# Antibody variants against a bacterial helix-turn-helix transcriptional regulator

The starting design was an antibody Fv whose loops sat across several helices and connecting loops of a bacterial helix-turn-helix transcriptional regulator. All structures and binding effects here were computed, not measured, and may be mistaken.

Target: MDKLRIVNDIRTLRFLSGEMTQTQLGHRVGLTRQTIAAIESGKYSPSLEAAFRIAEVFGKRIDEVFRHESPDVKPDVKPDTKRDDSGRHAPAASTRA

Starting design: VH: QVQLVQSGAEVKKPGSSVKVSCKASGGSLRDFLISWVRQAPGQGLEYLGDVDPDDGETNYNKKFKGRVTITADKSTSTAYMELSSLRSEDTAVYYCARFGYDSGDEPTPFEYWGQGTMVTVSS VL: DVVMTQSPLSLPVTLGQPASISCRSSQSLTGYYLNGVLNWFQQRPGQSPRRLIYKISNRDSGVPDRFSGSGSGTDFTLKISRVEAEDVGVYYCMQDYHYQPTFGQGTKLEIK

Predicted starting complex, target first:
Amino acid sequence: MDKLRIVNDIRTLRFLSGEMTQTQLGHRVGLTRQTIAAIESGKYSPSLEAAFRIAEVFGKRIDEVFRHESPDVKPDVKPDTKRDDSGRHAPAASTRA
Amino acid sequence: QVQLVQSGAEVKKPGSSVKVSCKASGGSLRDFLISWVRQAPGQGLEYLGDVDPDDGETNYNKKFKGRVTITADKSTSTAYMELSSLRSEDTAVYYCARFGYDSGDEPTPFEYWGQGTMVTVSS
Amino acid sequence: DVVMTQSPLSLPVTLGQPASISCRSSQSLTGYYLNGVLNWFQQRPGQSPRRLIYKISNRDSGVPDRFSGSGSGTDFTLKISRVEAEDVGVYYCMQDYHYQPTFGQGTKLEIK
Repeated sequence: MDKLRIVNDIRTLRFLSGEMTQTQLGHRVGLTRQTIAAIESGKYSPSLEAAFRIAEVFGKRIDEVFRHESPDVKPDVKPDTKRDDSGRHAPAASTRA
Repeated sequence: QVQLVQSGAEVKKPGSSVKVSCKASGGSLRDFLISWVRQAPGQGLEYLGDVDPDDGETNYNKKFKGRVTITADKSTSTAYMELSSLRSEDTAVYYCARFGYDSGDEPTPFEYWGQGTMVTVSS
Repeated sequence: DVVMTQSPLSLPVTLGQPASISCRSSQSLTGYYLNGVLNWFQQRPGQSPRRLIYKISNRDSGVPDRFSGSGSGTDFTLKISRVEAEDVGVYYCMQDYHYQPTFGQGTKLEIK
């Protein structure tokens, strides 16, 4: 529950920006292509300054590029159809792609 | 400990293609870029390209434009490099390599290397 | 492409003596956010390359402290304070920032 998940739209934004490569984005923000790849996949968190520089490349605010996935979104553990009083299984929490 | 194990040596004729595999095993495995580097006999190291196993995105050395195809199969932890239209100057040892991490978890290049695959192109 | 030029290409050294290998890039490799773009590799005879140093001066685990890296801009140096027999091999610098990774030509270190 308490581990914060940060997702981003960098791959989509690169595609929409004339099919910018990871190498080209890295050059504009002073990071290697491998670091850009790791950021895109969520394997590495950039510094705050790097995150702002990435957003600036796309003309976006930082929260238009990087988003926290809500910690209140619960995965549906499993459907529970056992008899109960008033109880219903909760629907699965949605996540964005 | 991450280990990269490559397919065996190949002898090919000019004009044909070769496909070399690289399987990652052992340790804690992350899906980082898998890169390919070659070394002709008595020569230095030359980067060919890489693939991101998560989405299949690639980067290629312009020198090999149109002749190299790099792919990954995440379900088998295996990357592949295919080189087409082979020439005698493509005779080399082909290495796969993968990134590691520094103390700040930033990716660092080519920490892990496969054992190499000799490809001989001979008429 | 960034051209990496090593000097010397052949380096015969007496055991116990220091060795120094120069690497020059055709474009600057250091800047405000350019962390760790210059790396050094060792290839012992018959083996795969092994990373020695990343981010200009950071030794990998298991690399003896007689190896050190330094430099900035376009000029970088690998030093071995006292050469030992196990140091025989070819040493490569590599940049991984500009366009595609490129390697120097290699420096063959041999014991006299």

H: and L: mark the heavy and light chains, each numbered sequentially; unprefixed residues belong to the target. Each variant was compared with the template, the best design so far.

In CDR-H2, H:Asp50, H:Asp54, H:Asp55 and H:Glu57 formed salt bridges with Arg33, Lys43, Arg11 and Arg14, respectively. CDR-H3 lay against Gln34, Ala38 and Tyr44, while the light chain covered His27, Gly30, Leu31, Glu49 and Arg53.

## H: phenylalanine 99 to leucine; L: aspartate 96 to arginine

This pair was computed to be unfavorable. H:Phe99 had rested on Gln34, and L:Asp96 had grazed Thr32 and Gln34. The variant could not be placed reliably, so its contacts offered no explanation.

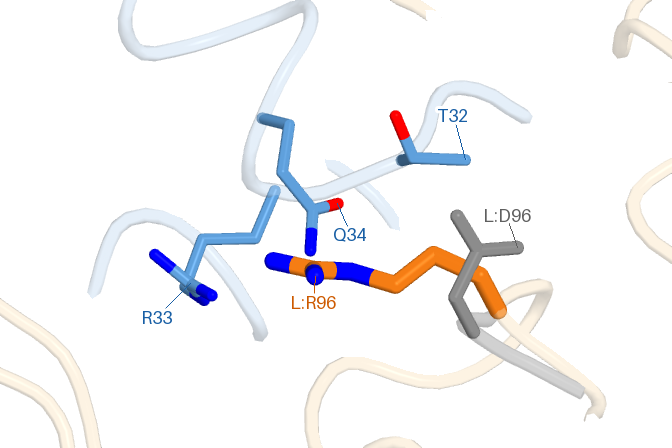
L: aspartate 96 to arginine, overlaid on the template's pose near Thr32, Arg33 and Gln34, with the old side chain gray, the new orange and target residues blue. Throughout, dashed lines are the polar contacts of just the one model drawn; a bond that most other predictions lack is treated as absent in the text.

## H: aspartate 55 to tyrosine; L: leucine 34 to histidine

The variant was superior by the score and became the template. H:Tyr55 gave up the salt bridge but still lay against Arg11, as aromatic rings often do with arginine. L:His34 lost leucine's contact with Gly30. As the pose shifted, L:Tyr32 settled against Arg53 and L:Tyr33 against Leu31 and Ala50, which may have compensated.

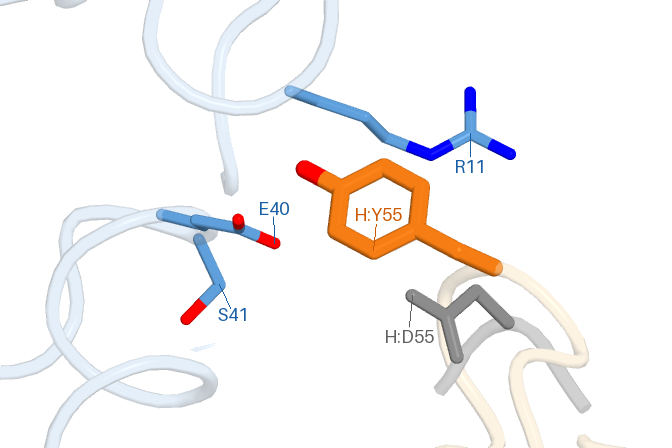
H: aspartate 55 to tyrosine, with Arg11, Glu40 and Ser41.

## H: glutamate 57 to leucine, phenylalanine 99 to glutamine; L: tyrosine 97 to glutamine

These mutations brought a predicted loss. H:Glu57 had paired with Arg14 and hydrogen-bonded to the Gln22 backbone, neither possible for a leucine side chain. The two rings had covered Gln34, Gly30 and Leu31. No dependable pose emerged, leaving the cause uncertain.

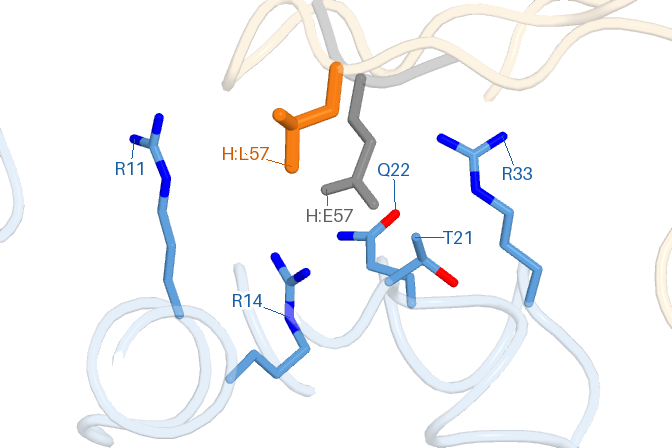
H: glutamate 57 to leucine, with Arg14, Gln22 and Arg33.

## L: tyrosine 32 to isoleucine, tyrosine 97 to leucine, tyrosine 99 to valine

The score was essentially unchanged, and the template stayed. The smaller side chains only skimmed the surfaces around Arg53, Leu31 and Thr23 that the tyrosines had occupied. A new contact between H:Leu33 and Ala37 in the shifted pose perhaps offset this.

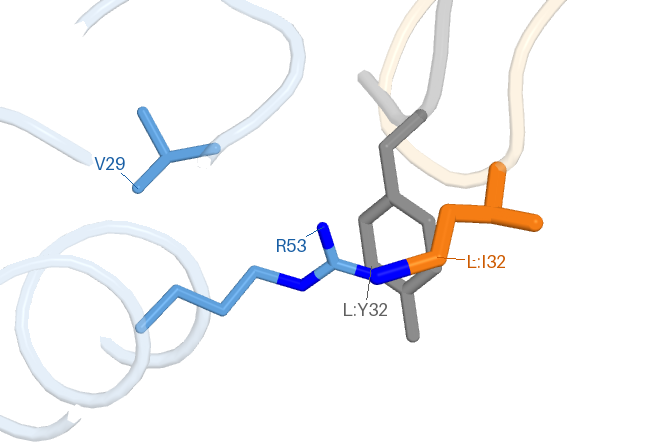
L: tyrosine 32 to isoleucine, with Val29 and Arg53.

## H: tyrosine 55 to threonine, asparagine 59 to proline

This variant was inferior by the score. The two CDR-H2 positions still met Arg11 and Arg33, respectively, but the pose moved and the H:Glu57 backbone lost its hydrogen bond to Arg33. Proline's rigid ring may have distorted this segment.

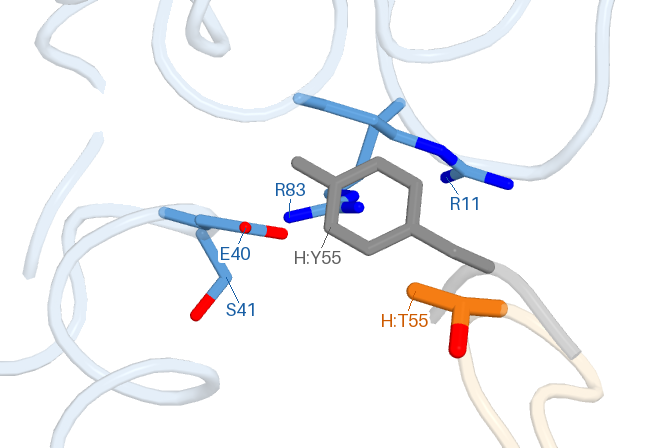
H: tyrosine 55 to threonine, with Arg11, Glu40 and Ser41.

## H: phenylalanine 32 to leucine; L: tyrosine 32 to serine, histidine 34 to leucine

The combination was computed to be favorable and was carried forward. H:Leu32 let go of Lys43, and L:Ser32 of Arg53, while the restored L:Leu34 met Gly30. In the altered pose, H:Asp50 pressed against Arg33, and L:Tyr97 lay on His27 and hydrogen-bonded to its backbone. These additions plausibly outweighed the missing ring contacts.

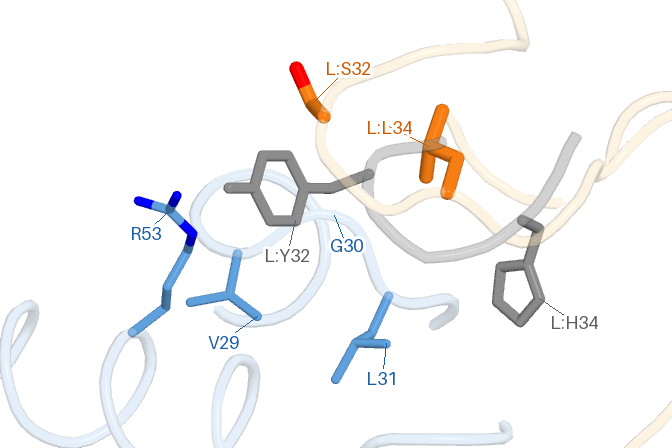
L: tyrosine 32 to serine and histidine 34 to leucine, with Gly30, Leu31 and Arg53.

## L: serine 32 to isoleucine, tyrosine 99 to valine

A predicted loss followed. Neither position had more than brushed the target, so the effect was probably indirect: in CDR-L3, both L:Tyr97 and L:His98 lost hydrogen bonds to His27. H:Glu57 did gain a salt bridge with Arg11, apparently too little to compensate.

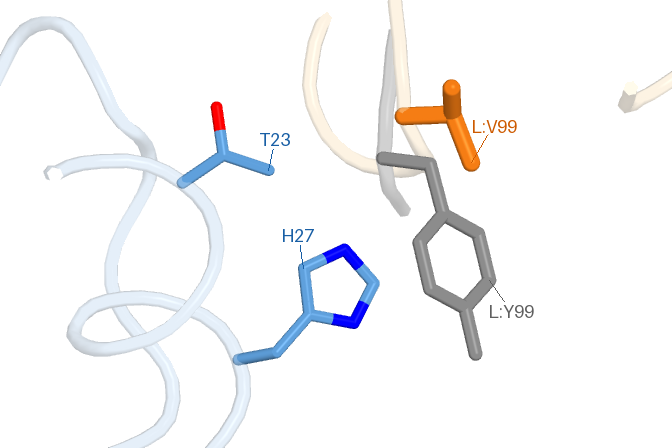
L: tyrosine 99 to valine, with Thr23 and His27.

## H: phenylalanine 99 to glycine; L: serine 32 to tyrosine, asparagine 35 to glutamate

This variant gave a large predicted gain and became the template. Where serine had only grazed Gly30, L:Tyr32 spread over Val29, Gly30 and Arg53. It hydrogen-bonded to the Arg28 backbone and, through its own backbone, to Arg53. L:Glu35, replacing an asparagine without lasting contacts, lay against Leu31 and hydrogen-bonded to Thr32 and Thr35. A carboxylate suits such a helix start, where backbone amides and threonine hydroxyls can donate hydrogen bonds.

H:Gly99 nearly lost contact with Gln34, but removing the ring may have allowed the new pose, in which CDR-H1 reached Gln34 and Lys43 through additional contacts. No mutation was tested alone, so their shares remained unknown.

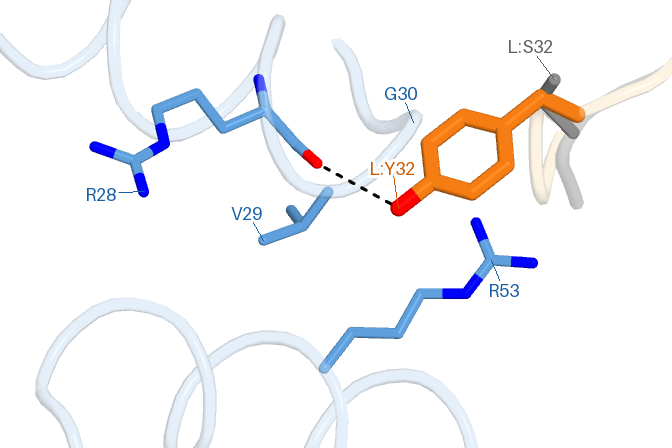
L: serine 32 to tyrosine near Arg28, Val29, Gly30 and Arg53, with the old binder overlaid on the new pose.

## H: glutamate 57 to leucine, tyrosine 101 to glutamate; L: tyrosine 32 to leucine

The result was far inferior by the score. H:Leu57 kept its backbone bond to Arg33 but lost the Arg14 salt bridge and the Gln22 hydrogen bond. L:Leu32 retained none of tyrosine's contacts, and H:Glu101 lost a marginal one with Lys43. Weakening both chains' attachments together probably explained the size of the drop.

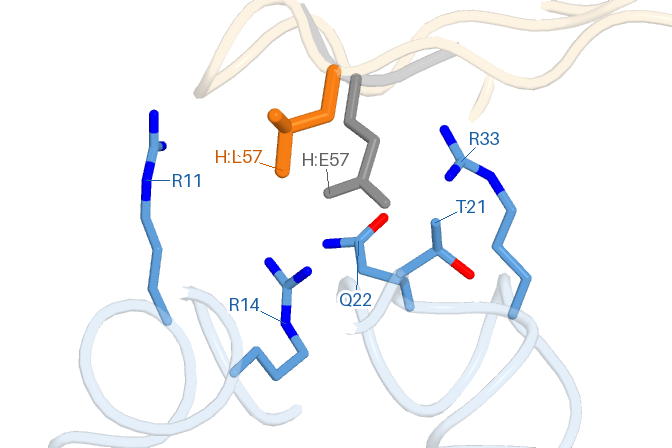
H: glutamate 57 to leucine, with Arg14, Gln22 and Arg33.

## H: glutamate 57 to glycine, aspartate 102 to isoleucine, threonine 108 to proline

This set was computed to be strongly unfavorable. Glycine removed the carboxylate facing Arg14, and proline may have disturbed the backbone hydrogen bond between H:Thr108 and Gln34. H:Asp102 had made no stable contact. Without a trustworthy pose, these explanations remained tentative.

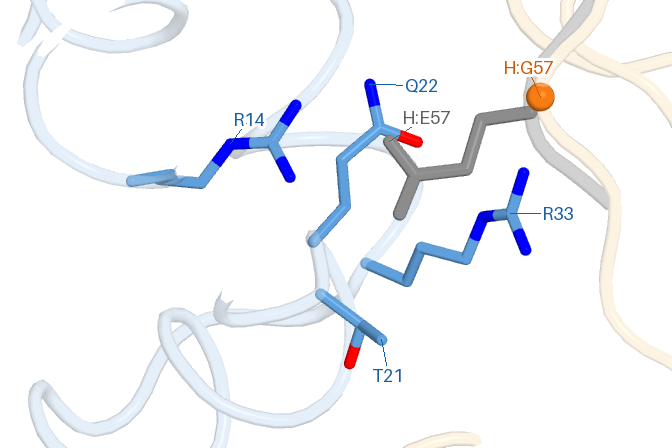
H: glutamate 57 to glycine, overlaid on the template's pose near Arg14, Gln22 and Arg33.

## H: glycine 104 to alanine, proline 107 to alanine; L: tyrosine 97 to leucine

The outcome was a predicted loss. H:Ala104, like the glycine, stayed off the target, while H:Ala107 kept Gln34 but lost Tyr44. Lacking tyrosine's reach and hydroxyl, L:Leu97 no longer engaged His27. The same mutation had been tolerated earlier, perhaps because that template lacked the His27 bond. Several polar contacts with Lys43 also disappeared.

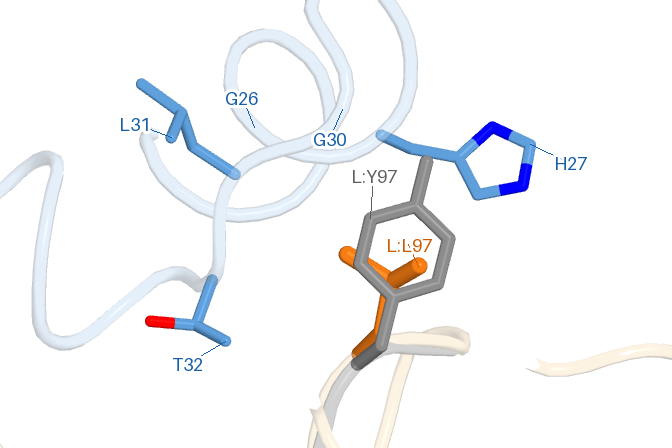
L: tyrosine 97 to leucine, with His27, Gly30 and Leu31.

## H: tyrosine 101 to glutamine, glutamate 106 to histidine; L: leucine 34 to lysine

By the score, this variant was inferior. H:His106 still rested on Tyr44, and H:Gln101 gave up only a faint Lys43 contact. L:Leu34 had nestled among Leu31, Glu49, Ala50 and Arg53, bonding backbone to backbone with Gly30. Lysine kept none of this, possibly because the partly nonpolar site disfavored a charge.

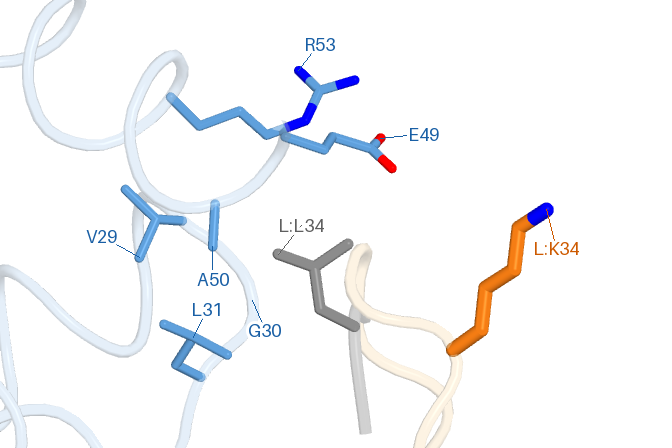
L: leucine 34 to lysine, with Leu31, Glu49, Ala50 and Arg53.

## H: aspartate 31 to alanine, leucine 33 to histidine

These CDR-H1 mutations were computed to be unfavorable. Local contacts did not explain why: H:Ala31 preserved the backbone bond to Lys43, and H:His33 added a hydrogen bond to Gln22. The cost may have come from the shifted pose, which separated H:Tyr55 from Glu40 and broke the H:Glu57 backbone bond to Arg33.

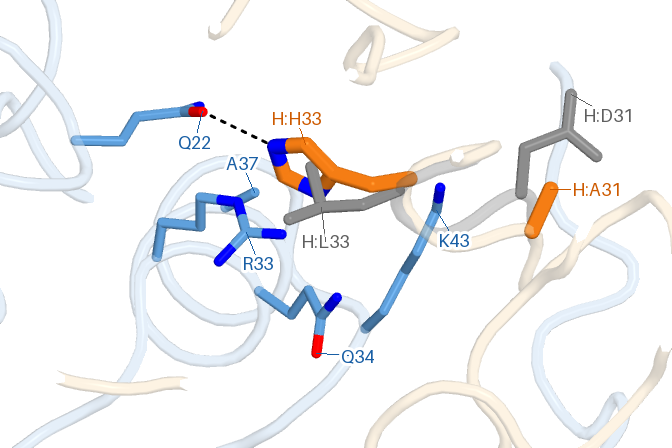
H: leucine 33 to histidine and aspartate 31 to alanine, with Gln22, Arg33, Gln34 and Lys43.

## H: aspartate 50 to glutamate; L: tyrosine 32 to proline, tyrosine 97 to leucine

Together these produced a predicted loss. The longer H:Glu50 maintained the Arg33 salt bridge and added packing there. Both light-chain replacements, however, disengaged from the stretch between His27 and Leu31, which seemed the likelier cause.

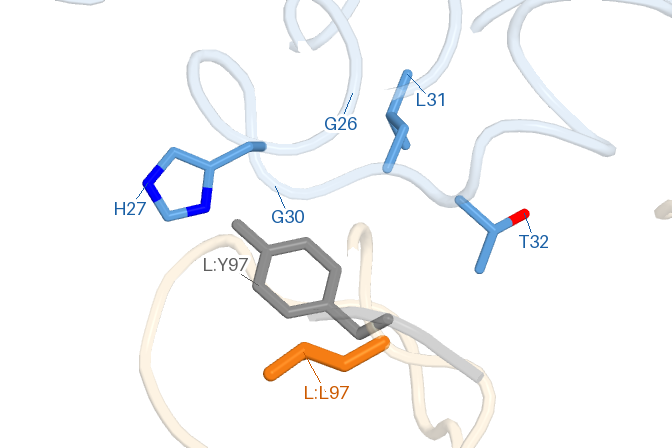
L: tyrosine 97 to leucine, with His27, Gly30 and Leu31.

## H: glutamate 57 to threonine, serine 103 to asparagine, tyrosine 112 to glutamate

The predicted loss was large. Short, neutral H:Thr57 lost the Arg14 salt bridge and only brushed Gln22 and Arg33. Nearby, H:Asp52 and H:Thr58 lost hydrogen bonds to those two residues. Neither CDR-H3 position held the target before or after, although indirect effects remained possible.

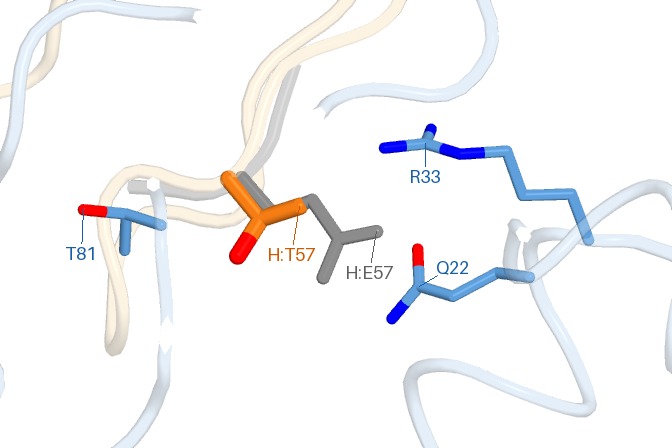
H: glutamate 57 to threonine near Gln22 and Arg33, with the old binder overlaid on the new pose.

## H: aspartate 31 to tryptophan, aspartate 102 to tyrosine; L: leucine 34 to aspartate

This variant was computed to be highly unfavorable. H:Trp31 leaned on Lys43 in place of a backbone hydrogen bond, and H:Tyr102 remained unengaged. L:Asp34 lost all of leucine's contacts, as lysine had, suggesting that neither charge suited this site.

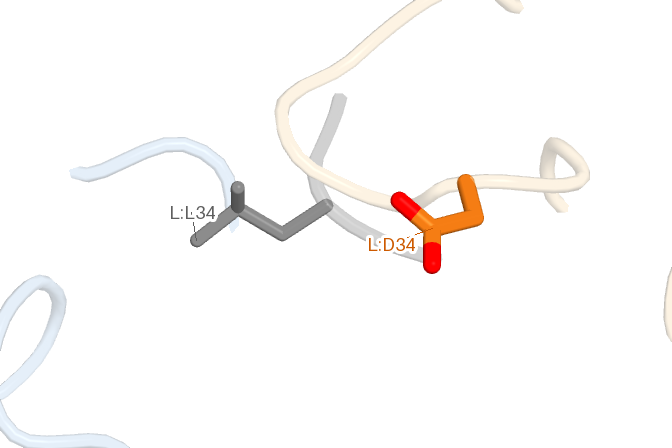
L: leucine 34 to aspartate, with the old binder overlaid on the new pose.

## The resulting design and the target's preferences

The best design, far superior to the start by the score, had this sequence: VH: QVQLVQSGAEVKKPGSSVKVSCKASGGSLRDLLISWVRQAPGQGLEYLGDVDPDYGETNYNKKFKGRVTITADKSTSTAYMELSSLRSEDTAVYYCARGGYDSGDEPTPFEYWGQGTMVTVSS VL: DVVMTQSPLSLPVTLGQPASISCRSSQSLTGYYLEGVLNWFQQRPGQSPRRLIYKISNRDSGVPDRFSGSGSGTDFTLKISRVEAEDVGVYYCMQDYHYQPTFGQGTKLEIK

Its heavy chain carried phenylalanine 32 to leucine, aspartate 55 to tyrosine and phenylalanine 99 to glycine, and its light chain carried asparagine 35 to glutamate. Its interface was modelled with confidence.

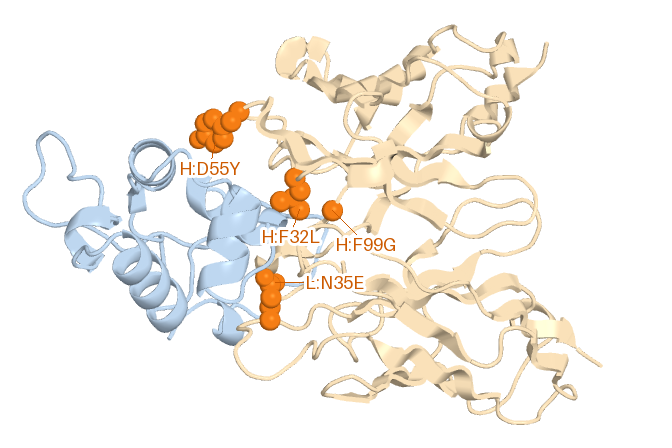
The final complex, with the target pale blue, the binder pale orange and side chains differing from the start as orange spheres.

Because mutations came in groups, preferences at single positions were inferred. On the heavy chain, the predictions favored acids facing the target's basic residues: H:Asp50 at Arg33, H:Asp54 at Lys43 and especially H:Glu57 at Arg14. They also favored aromatic H:Tyr55 against Arg11, H:Pro107 against Tyr44 and, alongside the CDR-L1 mutations, a small H:Gly99.

On the light chain, they favored L:Tyr32 and L:Tyr97 for ring packing and hydrogen bonds to the target's backbone, nonpolar L:Leu34 beside Leu31 and Ala50, and L:Glu35 as an acceptor for Thr32 and Thr35. They argued against replacing H:Glu57, putting a charge in place of L:Leu34, or introducing proline at or beside residues whose backbones bonded to the target.